# Mutating a minibinder against FliW

The target is the flagellar assembly protein FliW from Clostridioides mangenotii, possibly a single domain of it: MNVEFRKPLLGFDNLNKFEILDVEANPLFNEINSTEDKNISFLSISPFAVDEDYEIDLSDSDIKDLEIENPEDVILLNIITLGESLATSTVNMRAPIVLNINKELASQIVIQNDKYDIKTPFKLRGDK

The starting design is a 79-residue minibinder: NARNPPNAKYAVLLIDAGEEEPERFATLEDLAIYVVFGLGLNPAKFVYALAEIFDTFETMEDDSGEAVIEGYRVRLRRL

The predicted pose of the binder on its target:
Amino acid sequence: MNVEFRKPLLGFDNLNKFEILDVEANPLFNEINSTEDKNISFLSISPFAVDEDYEIDLSDSDIKDLEIENPEDVILLNIITLGESLATSTVNMRAPIVLNINKELASQIVIQNDKYDIKTPFKLRGDK
Amino acid sequence: NARNPPNAKYAVLLIDAGEEEPERFATLEDLAIYVVFGLGLNPAKFVYALAEIFDTFETMEDDSGEAVIEGYRVRLRRL
């Protein structure tokens, strides 16, 4: 799936076009590849795999910029930094990528409160 | 550390990285992470590596098979 970013990934203001790939073996993960700089790629996970109660508030300008018409069109992708295992990996829960799958538009949105962290330890939902 | 747990289900040998002894993992995800770092790949290639490893395990007829990850050969074994 090819997407255009309306708010860029932090630190990559000049890159707006990405390809998002799924993993059949584990559909919670996505590869996010710049189509403008082949050296720039990211790994994401669904934030709900980390925190089942994860919630964000989109501003009216974000809803407008992403052309969101229905809540069902929205997918959240959060950048994960791999450690030597998933258990030592961290997820940026403070700056989700908000994707409109029907419009193929995305933005990285920074959450303005203290509820979530940039380096949240990865933990699969369910087991303790 | 994800390597060589007592409940390992999968093994991998990074042939083209010069490994002589396989490493064992309980999950394909941890095996794929090991492959990505062991081959010096961009961590985002984890998604692609996991897909190739998964497909190799699904299609191999014996307890072992070989995958090619970004041009590098890796040997896979089901324990």
């Amino acid at each position: 799936m090819n997407v255009e970013f309306r708010k860029p990934l932090l630190g990559f203001d000049n890159l707006n076009k990405f390809e998002i790939l799924d993993v059949e073996a584990n559909p919670l993960f996505n590869e996010i590849n710049s189509t403008e700089d082949k050296n720039i790629s990211f790994l994401s996970i669904s934030p709900f795999a980390v925190d089942e109660d994860y919630e964000i508030d989109l501003s009216d300008s974000d809803i407008k910029d992403l052309e969101i018409e229905n809540p069902e069109d929205v997918i959240l992708l959060n950048i994960i930094t791999l450690g030597e295992s998933l258990a030592t990996s961290t997820v940026n829960m403070r700056a989700p990528i908000v994707l409109n799958i029907n419009k193929e538009l995305a933005s990285q949105i920074v959450i303005q409160n203290d509820k979530y962290d940039i380096k949240t330890p990865f933990k699969l939902r369910g087991d303790k | 550390n994800a390597r060589n747990p007592p409940n390992a289900k999968y093994a991998v040998l990074l042939i083209d990285a010069g490994e002589e002894e396989p490493e064992r993992f309980a999950t394909l995800e941890d095996l794929a992470i090991y492959v990505v770092f062991g081959l010096g790949l961009n961590p985002a290639k984890f998604v692609y590596a996991l897909a190739e490893i998964f497909d190799t395990f699904e299609t191999m007829e014996d307890d072992s098979g070989e995958a090619v990850i970004e041009g590098y050969r890796v040997r896979l074994r089901r324990l």

The site on FliW combines hydrophobic side chains, including Val23, Phe29, Leu43, Leu82 and Leu86, with charged ones such as Glu31. The binder meets it with two helices. Helix 1 uses Glu29, Asp30, Ile33 and Phe37 to cover the target's stretch from Leu82 to Leu86. Helix 2 brings Ala44, Lys45, Phe46, Val47 and Phe54 to the neighbouring strands and loops.

All structures and binding outcomes here come from computation, not measurement. Each candidate carries one or more binder mutations and is compared with the reference, the best design up to that point.

## Candidate 1: p.Ile33Gln + p.Val47Phe

This candidate underperforms the starting design by a wide margin in silico, and no reliable complex emerges. In the reference, Ile33 packs against target Leu82, Glu84, Ser85 and Leu86, while Val47 meets target Val23, Phe29 and Asn30. Glutamine makes the first contact polar, and phenylalanine may crowd the second. Either could be responsible.

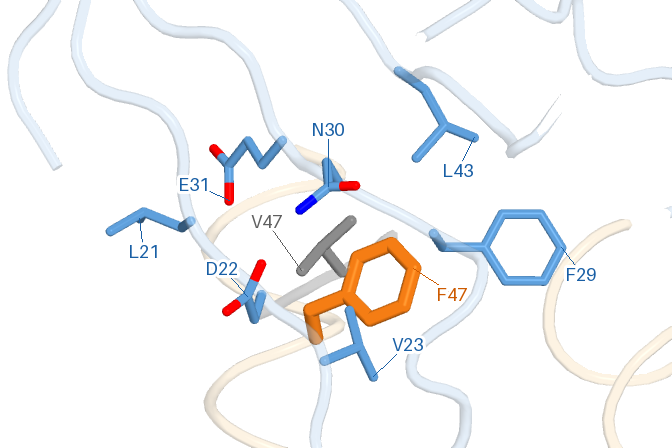
p.Val47Phe overlaid on the reference pose near target Val23, Phe29 and Leu43, with the old side chain gray, the new one orange and target residues blue. The close-ups each come from a single predicted structure, whose polar contacts are dashed; the text goes by what most predictions agree on, which may be fewer bonds.

## Candidate 2: p.Asp30Tyr + p.Phe46Lys

The predicted effect is strongly negative, leaving the binder's placement uncertain. Asp30 normally lies against target Ser85 and hydrogen-bonds to the backbone of Leu86, a geometry that the much longer tyrosine is unlikely to reproduce. Phe46 sits among target Phe29, Leu43 and Leu82, where a lysine charge would probably find little compensation.

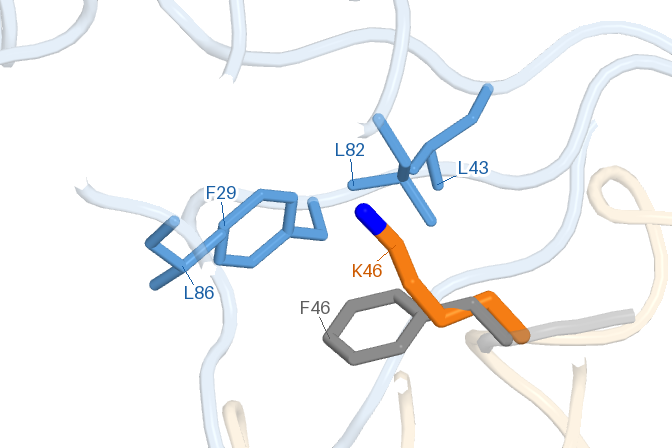
p.Phe46Lys overlaid on the reference pose beside target Phe29, Leu43 and Leu82.

## Candidate 3: p.Ile33Thr + p.Leu50Val + p.Phe54Val

Together these mutations are predicted to diminish binding greatly, and they yield no trustworthy pose. All three shrink a side chain: Ile33 on the target's Leu82 to Leu86 stretch, Leu50 grazing target Asn26, and Phe54 on target Ala25. Lost hydrophobic coverage is a plausible cause, though no single mutation is isolated.

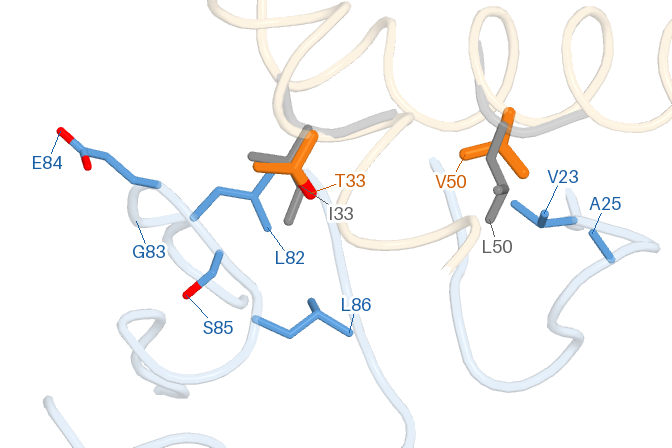
p.Ile33Thr and p.Leu50Val overlaid on the reference pose, with target Ala25, Leu82 and Leu86.

## Candidate 4: p.Phe37Ser + p.Phe54Glu

This pair outperforms the starting design in silico and becomes the reference. Phe37 gives up target Leu82, Phe54 gives up target Ala25, and neither replacement makes a lasting contact. Elsewhere, Phe46 now reaches target Leu124 and Val47 reaches target Leu43. Helix 2 may be settling more favorably into the hydrophobic patch, but this comparison cannot say which mutation helps.

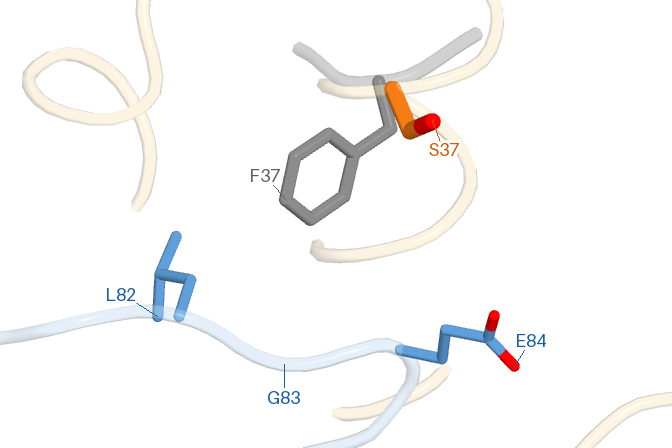
p.Phe37Ser beside target Leu82, Gly83 and Glu84.

## Candidate 5: p.Phe46Glu + p.Tyr48Arg

A large negative effect is predicted, with no dependable docking arrangement. Glutamate puts a carboxylate where Phe46 packs against target Leu43, Leu82 and Leu124, which is likely to be costly. Tyr48 hydrogen-bonds to the backbone of target Asp22 and leans on Val23 and Glu31. Arginine could suit those acidic neighbours, but its own contribution is hidden here.

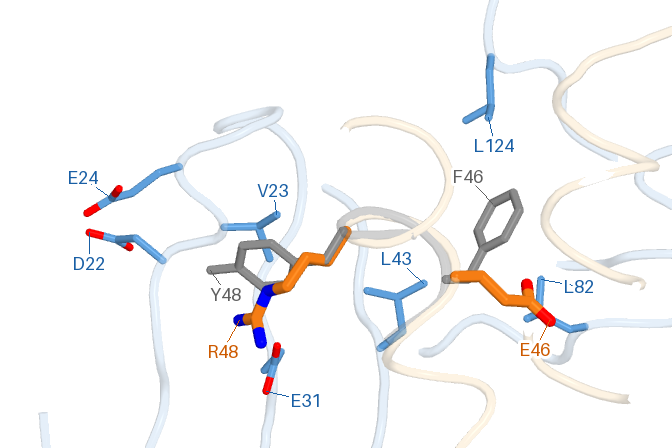
p.Tyr48Arg and p.Phe46Glu overlaid on the reference pose, with target Asp22, Glu31, Leu43 and Leu82.

## Candidate 6: p.Asp30Asn + p.Asn42Asp

The candidate underperforms severely in silico, and its pose is unresolved. Both mutations preserve size while altering charge. Asparagine may replace Asp30 poorly at the backbone of target Leu86, since a carboxylate accepts hydrogen bonds more strongly than an amide. Asn42, in a binder loop, only brushes target Asn39 and Ser41, although a new charge there could also matter.

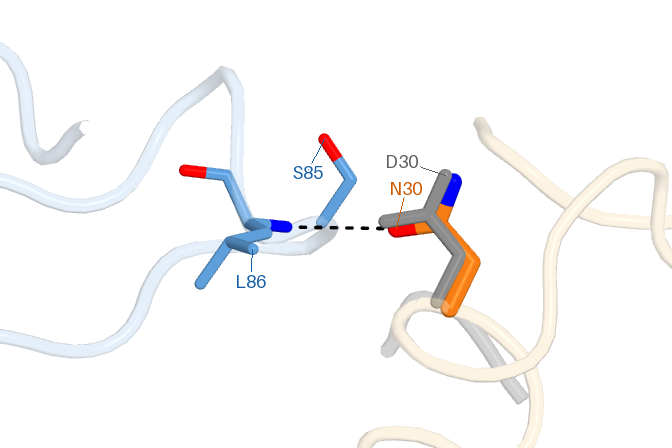
p.Asp30Asn next to target Ser85 and Leu86.

## Candidate 7: p.Glu29Ala + p.Lys45Glu + p.Tyr48Phe

Predicted binding falls sharply, and the complex cannot be modelled with confidence. Alanine shortens the side chain that rests on target Leu86, and phenylalanine removes the hydroxyl from Tyr48, which hydrogen-bonds to target Asp22. Lys45 forms a salt bridge with target Glu31, so reversing its charge probably turns attraction into repulsion. The three effects cannot be separated.

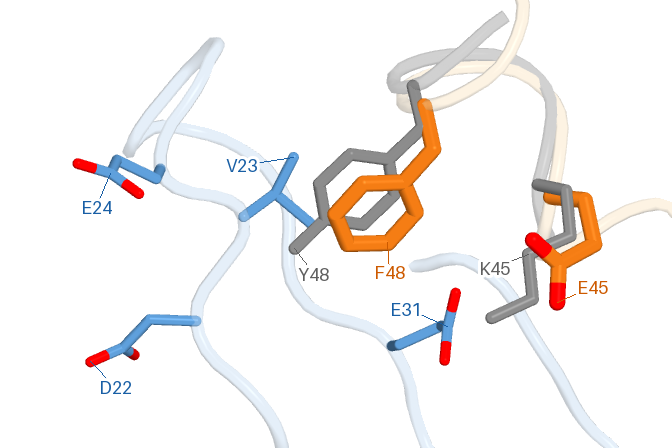
p.Tyr48Phe and p.Lys45Glu near target Asp22, Val23 and Glu31.

## Candidate 8: p.Phe46Gln + p.Val47Leu

In silico, this pair underperforms the reference heavily and finds no convincing pose. Glutamine brings a polar amide to the three target leucines around Phe46. Leucine keeps position 47 hydrophobic, but it is longer and branches differently from valine, so it may fit poorly against target Val23, Phe29 and Leu43.

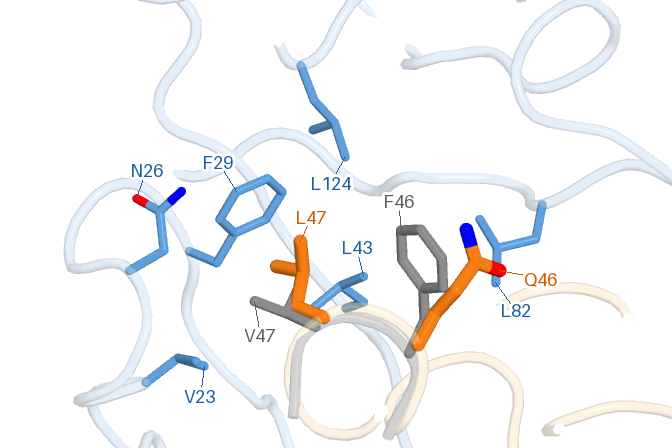
p.Val47Leu and p.Phe46Gln overlaid on the reference pose, with target Val23, Phe29, Leu43 and Leu82.

## Candidate 9: p.Leu50Lys

This single mutation has a strongly negative predicted effect. Leu50 makes only glancing contact with target Leu124, and lysine makes no persistent contact at all. So small a loss does not explain the result. Leucine may help support the binder's own helices, or a charge may be unwelcome beside the hydrophobic patch.

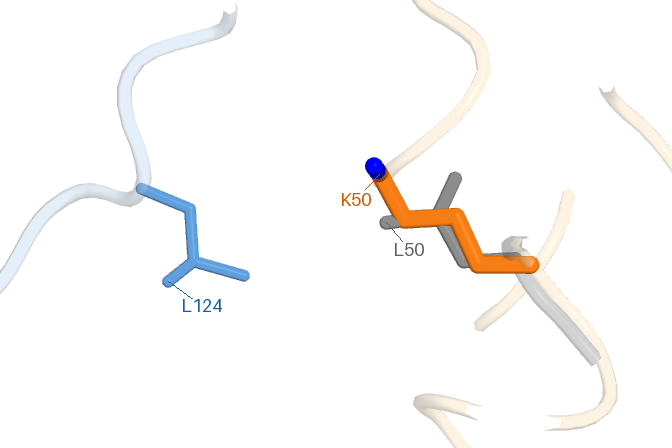
p.Leu50Lys near target Leu124.

## Candidate 10: p.Lys45Leu + p.Phe46Val

These mutations are predicted to diminish binding substantially, with no credible placement of the binder. Leucine cannot maintain the salt bridge from Lys45 to target Glu31. Valine is hydrophobic but probably too short to span target Leu43, Leu82 and Leu124 as Phe46 does.

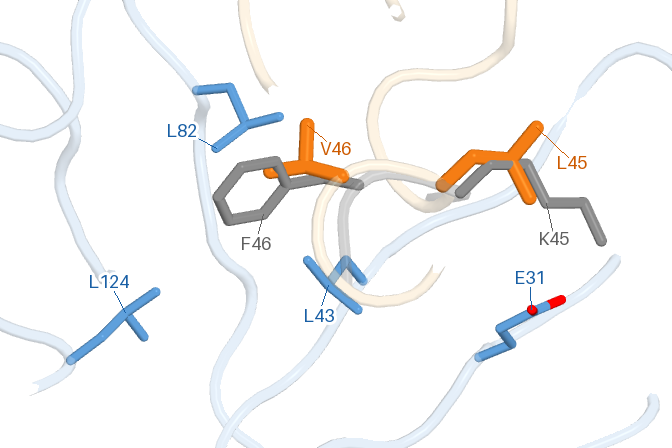
p.Phe46Val and p.Lys45Leu overlaid on the reference pose, with target Glu31, Leu43, Leu82 and Leu124.

## Candidate 11: p.Ser37Phe

This mutation is predicted to boost binding, and the candidate becomes the reference. Serine has no stable contact with FliW, whereas the restored phenylalanine covers target Leu82 again.

The design now differs from the start only by p.Phe54Glu. We can therefore infer that the gain in candidate 4 comes from position 54, despite the loss of Phe37. A successful pair can conceal an unfavorable mutation.

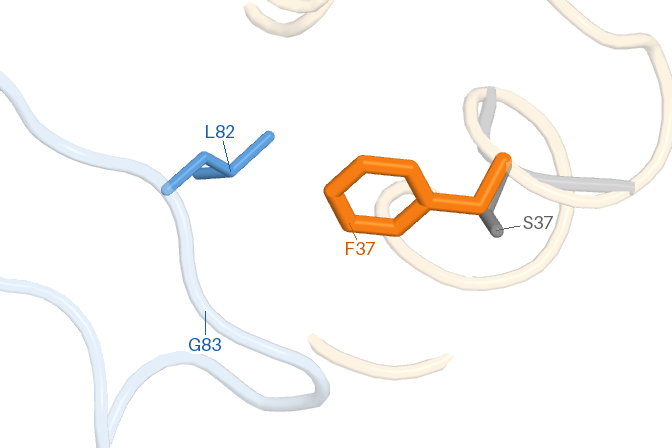
p.Ser37Phe beside target Leu82 and Gly83.

## Candidate 12: p.Asn42Pro + p.Tyr48Arg + p.Val68Glu

The predicted effect is positive, and all three mutations pass into the new reference. Arg48 exchanges the tyrosine's contacts with target Asp22, Val23 and Glu31 for a salt bridge to Glu31. Pro42 only skims target Ser41, and position 68, in strand 3, has no regular target contact before or after. Binder Glu29 also gains target Leu124, while Ala44 loses target Leu43.

The salt bridge is an attractive explanation, though it is not isolated. Since Arg48 is tolerated here, p.Phe46Glu becomes the likelier problem in candidate 5.

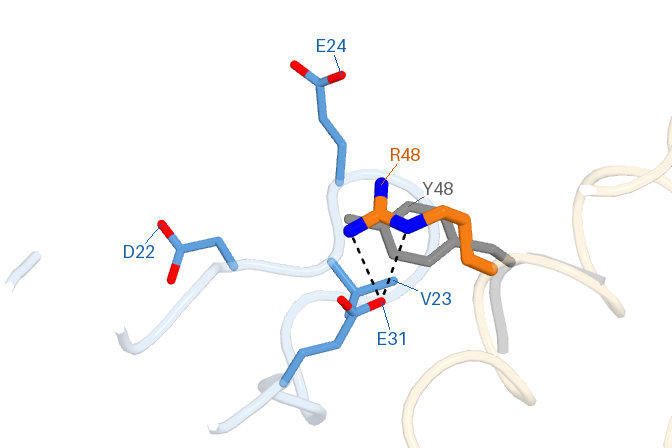
p.Tyr48Arg near target Asp22, Val23 and Glu31.

## Candidate 13: p.Pro42Ser

The predicted effect is essentially neutral, so the reference keeps Pro42. Serine brushes target Ser41 just as proline does. Binder Glu29 loses its packing on target Leu124, and Lys45 its packing on target Glu31, without an evident cost. Proline's rigidity seems unnecessary in this loop.

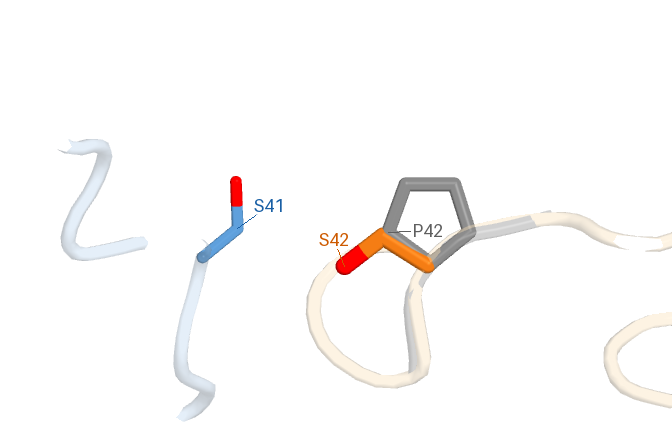
p.Pro42Ser next to target Ser41.

## Candidate 14: p.Phe46Ile

Isoleucine underperforms phenylalanine in silico. It retains target Leu82 and Leu124 but no longer reaches Leu43. New contacts from binder Glu29, Phe37 and Leu50 to target Arg125, Gly83 and Leu124, respectively, do not make up the difference. This isolated mutation suggests that position 46 needs the ring's reach as well as its hydrophobicity.

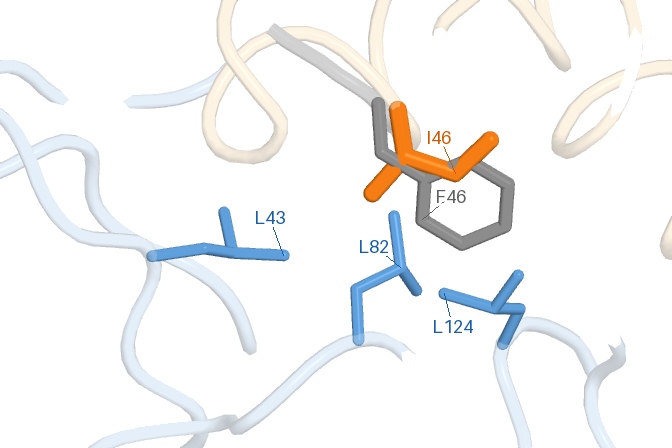
p.Phe46Ile among target Leu43, Leu82 and Leu124.

## Candidate 15: p.Ala2Asp + p.Glu29Phe + p.Leu50Trp

The combination is predicted to diminish binding markedly. Position 2 loses a light touch on target Ser85. The binder's new Phe29 keeps target Leu86 but loses Leu124, and Trp50 grazes target Asn26 and Phe29 instead of Leu124. Meanwhile, Ile33 parts from target Leu82 and Leu86, and binder Pro43 from Leu82. The larger rings may shift the binder and loosen its existing packing.

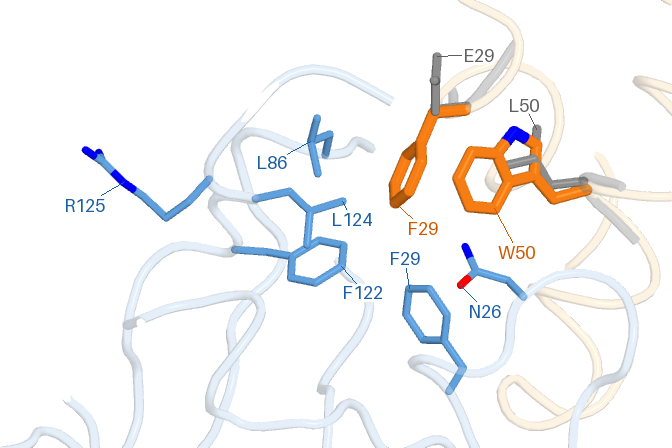
p.Glu29Phe and p.Leu50Trp with target Asn26, Phe29, Leu86 and Leu124.

## Candidate 16: p.Phe37Lys + p.Pro42Asn + p.Phe46Glu

Here the predicted effect is large and negative. Lys37 packs on target Leu82 and Glu84, and Asn42 hydrogen-bonds to the backbone of target Asn39 while packing on Ser41. Glu46, however, keeps only Leu82 of the three target leucines. Binder Glu29 and Lys45 also lose packing on target Leu124 and Glu31. The added contacts probably cannot offset placing two charges against a hydrophobic surface.

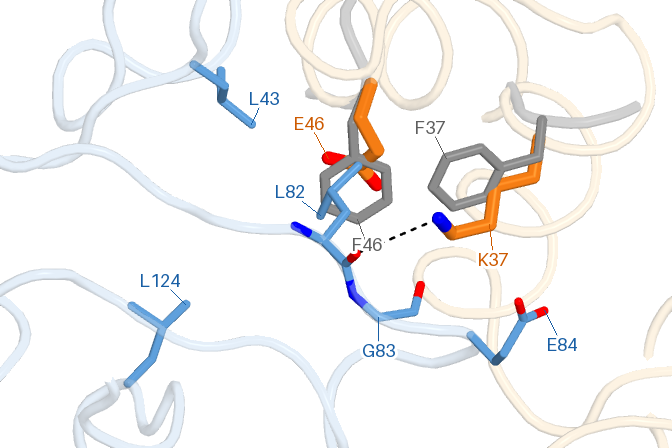
p.Phe46Glu and p.Phe37Lys near target Leu43, Leu82, Glu84 and Leu124.

## Candidate 17: p.Asn1Val + p.Glu29Gln + p.Glu54Arg

This candidate underperforms drastically in silico and lacks a well-defined pose. In the reference, Asn1 barely reaches target Glu84, Glu29 packs on target Leu86 and Leu124, and Glu54 forms a salt bridge with target Arg125. Arginine at 54 would set like charges together, and neutralizing Glu29 may further weaken attraction to that region. Neither explanation is tested alone.

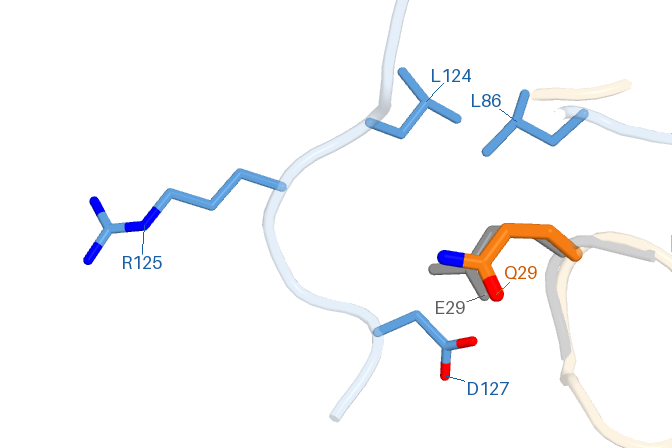
p.Glu29Gln near target Leu86, Leu124 and Arg125.

## The resulting design

Candidate 12 is the best overall, with a confidently modelled interface, and it far outperforms the start in silico. It carries p.Asn42Pro + p.Tyr48Arg + p.Phe54Glu + p.Val68Glu.

Its sequence is: NARNPPNAKYAVLLIDAGEEEPERFATLEDLAIYVVFGLGLPPAKFVRALAEIEDTFETMEDDSGEAEIEGYRVRLRRL

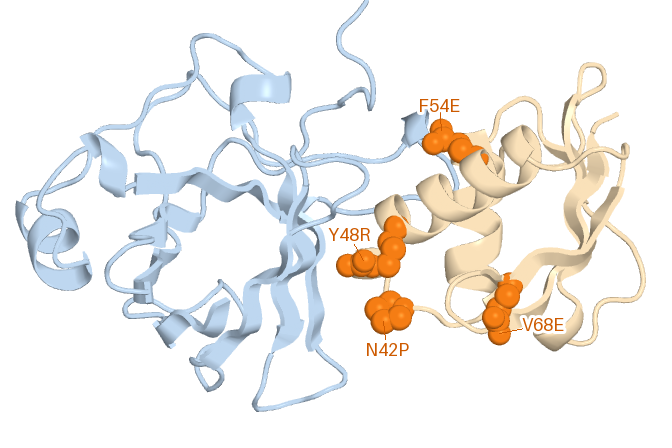
The whole final complex, with the target pale blue, the binder pale orange and side chains that differ from the start as orange spheres.

## What FliW wants from a binder

The predictions favor a closely fitted hydrophobic centre. Binder Phe46 spans target Leu43, Leu82 and Leu124, and Phe37 adds further cover on Leu82. Single mutations support both rings, as they do Leu50 despite its sparse contact. Ile33 on the target's Leu82 to Leu86 stretch and the compact Val47 against target Val23, Phe29 and Leu43 also appear worth keeping, although they are only tested in combinations.

Around that centre, the predictions favor complementary polar groups: Lys45 and Arg48 facing target Glu31, Glu54 facing target Arg125, and Asp30 hydrogen-bonding to the backbone of target Leu86. Binder Glu29 lies along target Leu86 and Leu124, while position 42 accepts proline or serine about equally.

The changes to avoid, on this computed evidence, are a smaller or polar residue at binder position 46, serine at 37 and lysine at 50. Combined mutations also argue, less directly, against polar residues at 33, extra bulk at 47 or 50, and charge reversal at 45 or 54.